A nanobody against the cell division protein SepF

A phenylalanine on a β-strand was the only aromatic residue in this site on SepF, a cell division protein from Actinomycetes. The site combined strand residues with one face of a helix, mixing small hydrophobic side chains with charged ones. The binder was a 114-residue nanobody (VHH). Nothing described here was made or assayed; structures and binding effects alike were computed.

Target sequence: MVKTLHPQNYADVYHVGDYFRQGNSVLMDLSALPNAEARQLVDFAAGMVVARDGSMERVASKVFLLTHPKEDA

Starting nanobody: QVQLVETGGGLVQPGGSLRLSCTASGFTVSDYLMTWYRQAPGKQRELVAVIPRGATGGNYTDSVRGRFTISRDNTKNMVYLQMNSLKPEDTAVYYCNVVELNSWGQGTQVTVSS

Numbering runs sequentially along each chain and follows no antibody scheme. In the starting model, the nanobody's CDR3 residues Val99 and Glu100 lay against that phenylalanine, target Phe64. Binder Leu33 and CDR2 covered the helix from target Arg39 to Val50, while framework residues reached target Asp53, Ser55 and Met56. At each step a script made substitutions in the nanobody, and the variant was compared with the reference, meaning the best design up to that point.

Step 1. Under p.Glu100Asp, interaction with the target was predicted to be strongly disfavoured. In CDR3, Glu100 had packed against target Val42 and Phe64, with a backbone hydrogen bond to target Arg58. The variant could not be placed with confidence. Aspartate keeps the charge but is one methylene shorter, so it probably offered less nonpolar surface while drawing its carboxylate into a hydrophobic patch.

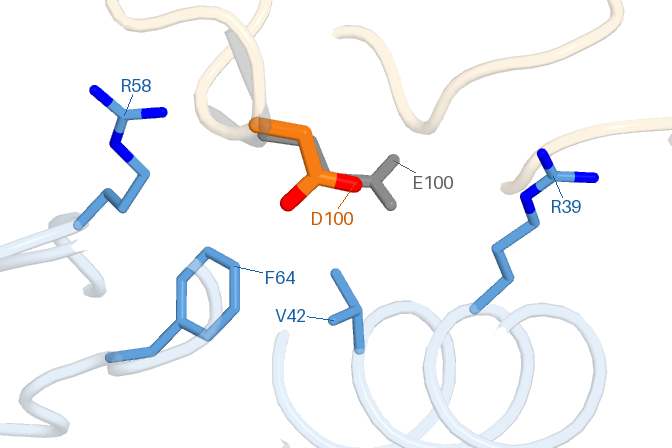
Binder p.Glu100Asp, overlaid on the reference pose near target Arg39, Val42, Arg58 and Phe64, with the old side chain gray, the new one orange and target residues blue. Dashes in these pictures mark polar contacts in a single prediction; the discussion ignores those that don't recur across predictions.

Step 2. With p.Arg53Lys and p.Leu101Pro together, predicted binding went down sharply. Arg53 in CDR2 had formed a salt bridge with target Asp43 and a hydrogen bond to the backbone of target Arg39, while Leu101 in CDR3 only grazed target Arg58. No reliable pose emerged. Lysine has fewer hydrogen-bond donors than arginine, and proline constrains the backbone, so either could have been responsible.

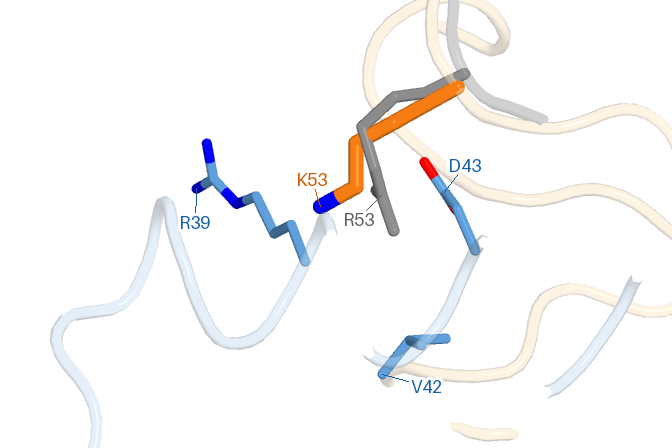
Binder p.Arg53Lys, overlaid on the reference pose beside target Arg39, Val42 and Asp43.

Step 3. For p.Asp31Lys, computed affinity showed a large decline from the reference. Asp31 in CDR1 had made no consistent contact with SepF, yet reversing its charge left the binding mode uncertain. The contacts did not explain this result.

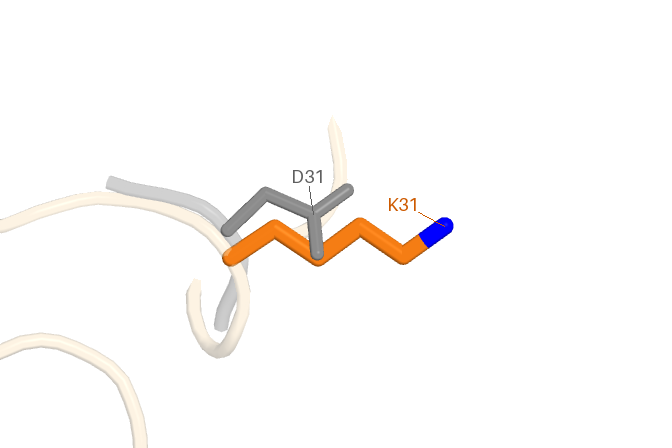
Binder p.Asp31Lys, with no target residue near enough to be drawn.

Step 4. When p.Asn102Asp was introduced, predicted binding held about steady. Both side chains at this CDR3 position only brushed target Arg58, so the added negative charge found no firm partner. Binder Glu100 also lost its backbone hydrogen bond to that arginine. The starting design remained the reference.

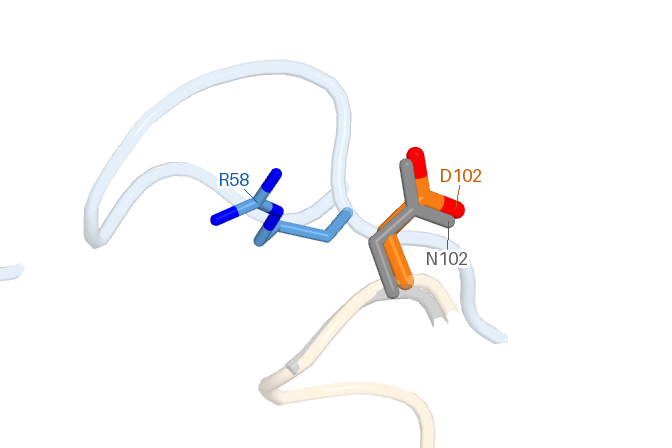
Binder p.Asn102Asp beside target Arg58.

Step 5. Under p.Val99Ile, the modelled interaction was favoured, and the variant became the reference. Isoleucine met the same target residues as valine had: Met56, Glu57 and Phe64. It keeps the β-branch and adds one carbon, which presumably filled this largely nonpolar space more snugly.

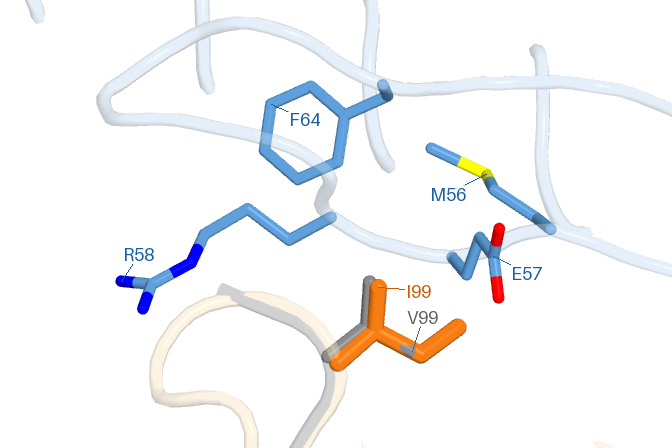
Binder p.Val99Ile among target Met56, Glu57, Arg58 and Phe64.

Step 6. With p.Asp31Gln and p.Glu100Trp, predicted binding went up, and both were carried forward. Trp100 retained the glutamate's contacts with target Val42, Phe64 and Arg58, and spread onto Asn35, Ala38, Arg39 and Lys62. A broad indole is well suited to covering hydrophobic residues and the aliphatic stems of basic ones. Gln31 gained a backbone hydrogen bond to target Arg39, against which binder Tyr32 now packed. In the framework, Leu47 added a backbone hydrogen bond to target Ser55, and Thr61 packed against target Asp53. Meanwhile binder Pro52 and Arg53 gave up their packing on the helix. The tryptophan made the more conspicuous change, but neither substitution was tried alone.

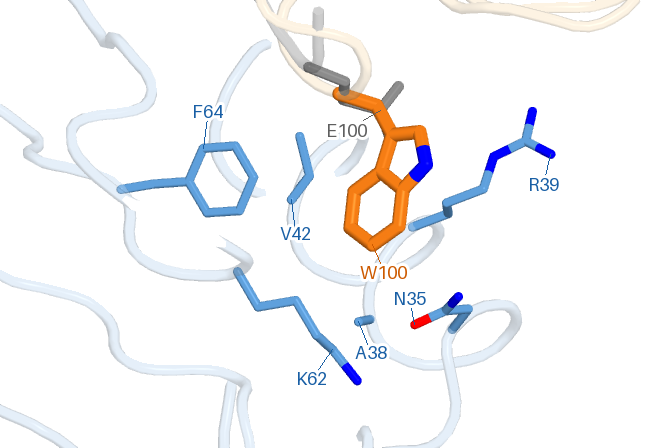
Binder p.Glu100Trp among target Asn35, Ala38, Arg39, Val42, Lys62 and Phe64.

Step 7. For p.Leu33Pro with p.Asn102Ile, computed affinity fell far below the reference. Leu33 in CDR1 had rested on target Asp43 and Ala46, and Asn102 by now lay against target Arg58. The variant had no dependable pose. Proline may have distorted CDR1 as well as removing the leucine's reach, although the isoleucine could also have contributed.

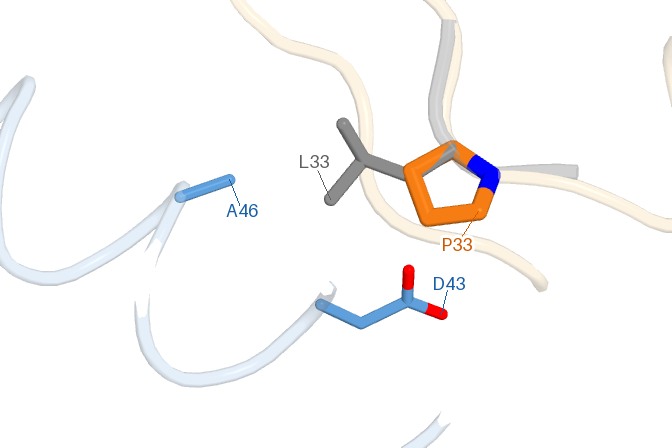
Binder p.Leu33Pro, overlaid on the reference pose near target Asp43 and Ala46.

Step 8. When p.Val50Ile and p.Asn102Ser were introduced, predicted binding improved, giving a new reference. Both positions kept their partners: binder Ile50 in CDR2 lay on the target's own Val50, and Ser102 on target Arg58. Binder Leu101 gained a backbone hydrogen bond to that arginine, and framework Tyr37 came to pack against target Glu57. A fuller hydrophobic contact at the helix, a smaller residue beside the strand, or both may have let the nanobody settle closer.

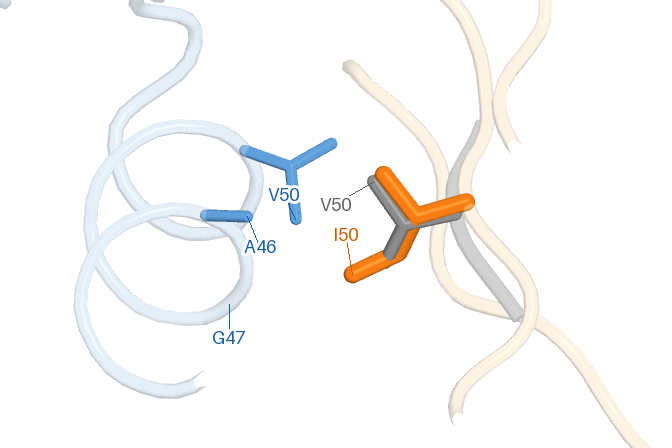
Binder p.Val50Ile facing target Ala46, Gly47 and Val50.

Step 9. Under p.Ile50Val and p.Trp100Glu, which restored two starting residues, the modelled interaction was strongly disfavoured. Glutamate kept target Val42, Phe64 and Arg58 but lost Asn35, Ala38, Arg39 and Lys62. Binder Tyr32 left target Arg39, Tyr37 left target Glu57, and a salt bridge from framework Arg45 to Glu57 disappeared. Binder Val50 added target Ala46, and binder Pro52 and Arg53 packed on the helix again, evidently without compensating. This was consistent with an important role for the indole, though the double reversion did not isolate it.

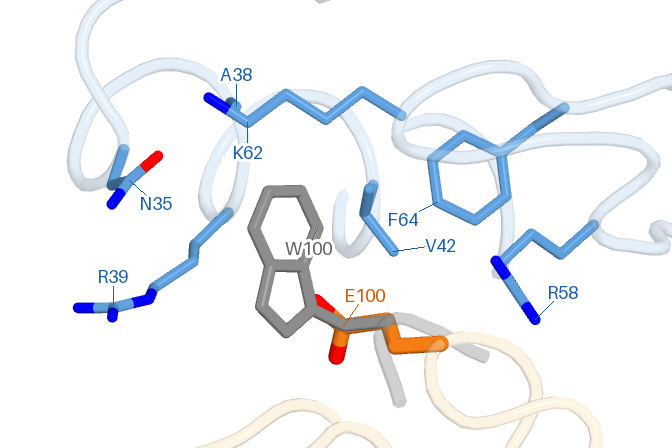
Binder p.Trp100Glu among target Asn35, Ala38, Arg39, Val42, Arg58, Lys62 and Phe64.

Step 10. With p.Leu101Arg alone, predicted binding dropped steeply. Leu101 had bonded to target Arg58 through its backbone, which arginine could in principle also do, yet the variant could not be positioned reliably. Repulsion between the two arginines was a plausible cause.

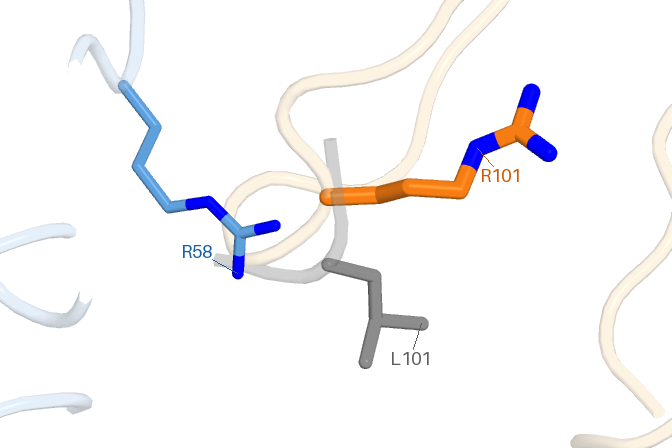
Binder p.Leu101Arg, overlaid on the reference pose next to target Arg58.

Step 11. For p.Ile50Val with p.Leu101Tyr, computed affinity declined from the reference. The valine still touched target Val50, but Tyr101 lost the backbone hydrogen bond and scarcely reached target Arg58. The smaller valine or the bulky ring could each have cost something. The loss was milder than in step 9, which shared the valine, hinting that removing Trp100 mattered more than replacing Leu101 with tyrosine.

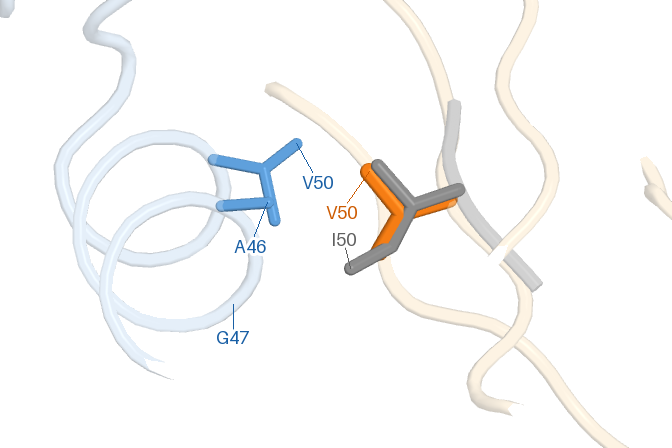
Binder p.Ile50Val opposite target Ala46, Gly47 and Val50.

Step 12. When p.Leu33Asp and p.Leu101Gln were introduced, predicted binding declined greatly. Leu33 had covered target Asp43 and Ala46, and Leu101 had bonded to target Arg58; without them, no convincing pose was found. A carboxylate facing Asp43 would be expected to repel it, but the glutamine's share was unknown.

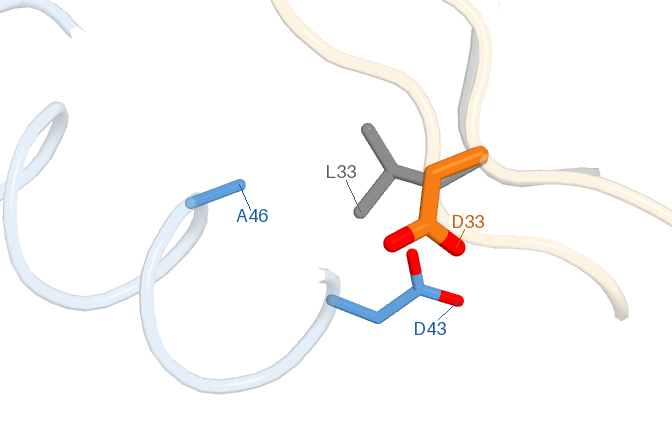
Binder p.Leu33Asp, overlaid on the reference pose near target Asp43 and Ala46.

Step 13. Under p.Arg53Ala and p.Ser102Asp, the modelled interaction was disfavoured. On paper both looked helpful: alanine removed a positive charge near target Arg39, and Asp102 formed a salt bridge with target Arg58. However, Ala53 made no lasting contact, and binder Leu101 lost its backbone hydrogen bond to Arg58. Aspartate at 102 had coincided with a similar loss in step 4, so it may have unsettled the CDR3 backbone, although that earlier step was neutral overall.

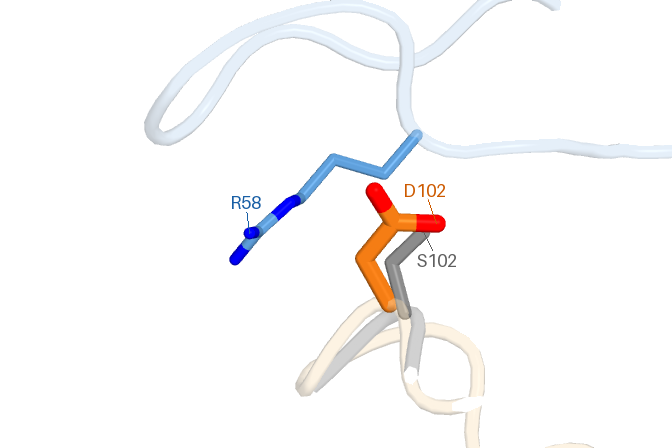
Binder p.Ser102Asp beside target Arg58.

Step 14. With p.Asn59Asp, predicted binding stayed essentially put, and the reference was retained. This CDR2 position went from marginal contact with target Val50 to packing against it. A valine offers a carboxylate no polar partner, which may be why the closer approach brought no clear gain.

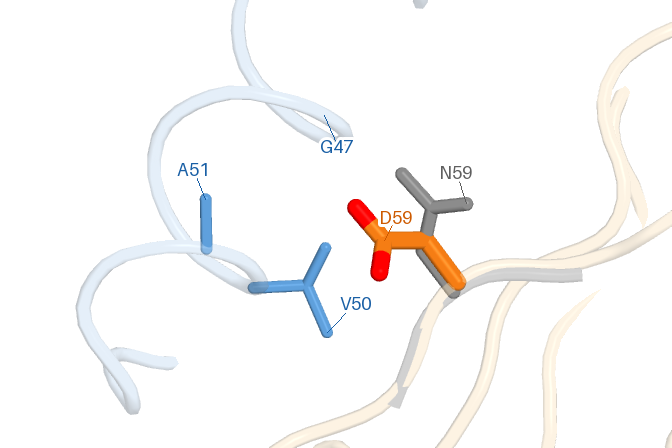
Binder p.Asn59Asp near target Gly47, Val50 and Ala51.

Step 15. For p.Leu33Phe with p.Arg53Ser, computed affinity showed a large decline. Phe33 kept target Asp43 but lost Ala46, and Ser53, in place of the arginine near target Arg39, only skimmed Asp43. Binder Asn59 gained packing on target Val50, but the contacts from binder Tyr37 to target Glu57 and from Leu101 to Arg58 were lost. The ring may have been too bulky against the helix, displacing the nanobody, though the serine's effect could not be separated.

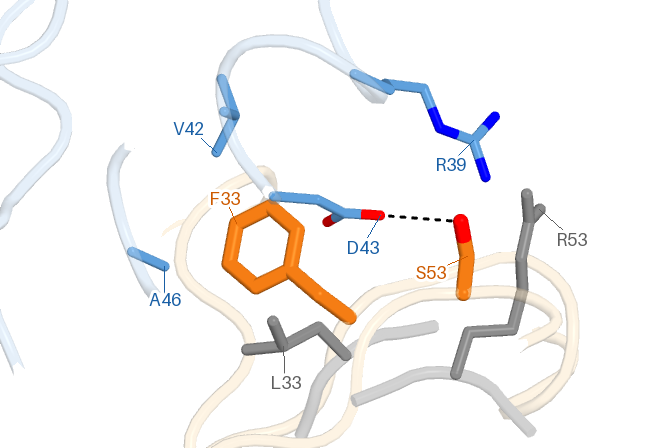
Binder p.Leu33Phe and p.Arg53Ser along target Arg39, Val42, Asp43 and Ala46.

Step 16. When p.Tyr32Ile and p.Leu33Thr were introduced, predicted binding fell sharply. Tyr32 had lain against target Arg39, and Leu33 against target Asp43 and Ala46. The variant's placement was uncertain. Two shorter, β-branched side chains probably could not cover the same stretch of helix.

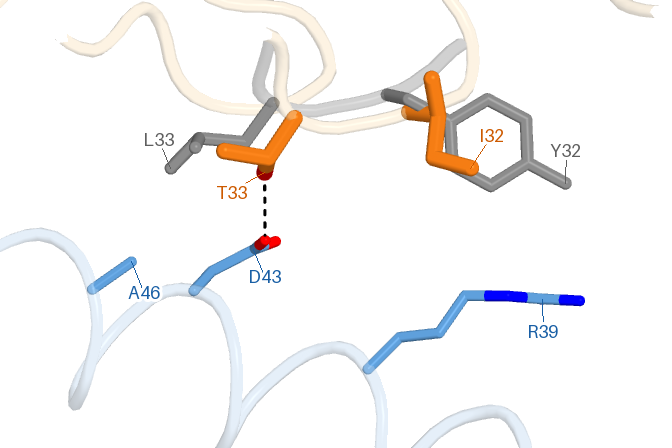
Binder p.Leu33Thr and p.Tyr32Ile, with target Arg39, Asp43 and Ala46.

The best design overall was the reference from step 8, carrying p.Asp31Gln, p.Val50Ile, p.Val99Ile, p.Glu100Trp and p.Asn102Ser. It was predicted to bind far better than the starting nanobody, and its interface was modelled with confidence.

Final nanobody: QVQLVETGGGLVQPGGSLRLSCTASGFTVSQYLMTWYRQAPGKQRELVAIIPRGATGGNYTDSVRGRFTISRDNTKNMVYLQMNSLKPEDTAVYYCNVIWLSSWGQGTQVTVSS

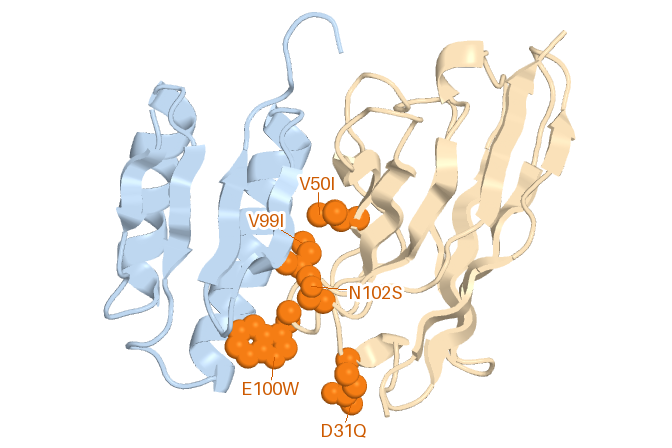
The whole final complex, with SepF pale blue, the nanobody pale orange and the side chains that differ from the start as orange spheres.

Taken together, the predictions favoured hydrophobic bulk in CDR3 over target Val42, Met56 and Phe64: isoleucine at binder position 99, the only gain traced to a single substitution, and tryptophan at 100, reaching across to Asn35, Ala38, Arg39 and Lys62. At target Arg58 they favoured backbone hydrogen bonds from Trp100 and Leu101, with a small, neutral serine at 102. Along the helix they favoured binder Gln31 and Tyr32 at Arg39, Leu33 over Asp43 and Ala46, and Ile50 against target Val50. Framework Tyr37, Arg45, Leu47, Thr61, Asp62 and Trp104 completed the interface along target Asp53 to Glu57, but were never varied.

The predictions argued against lysine at binder position 31, arginine at 101 and acidic residues at 100, and showed no benefit from aspartate at 59 or 102. Every variant that replaced binder Leu33 or Arg53 also fared worse, always alongside a second substitution, so keeping both was the cautious reading.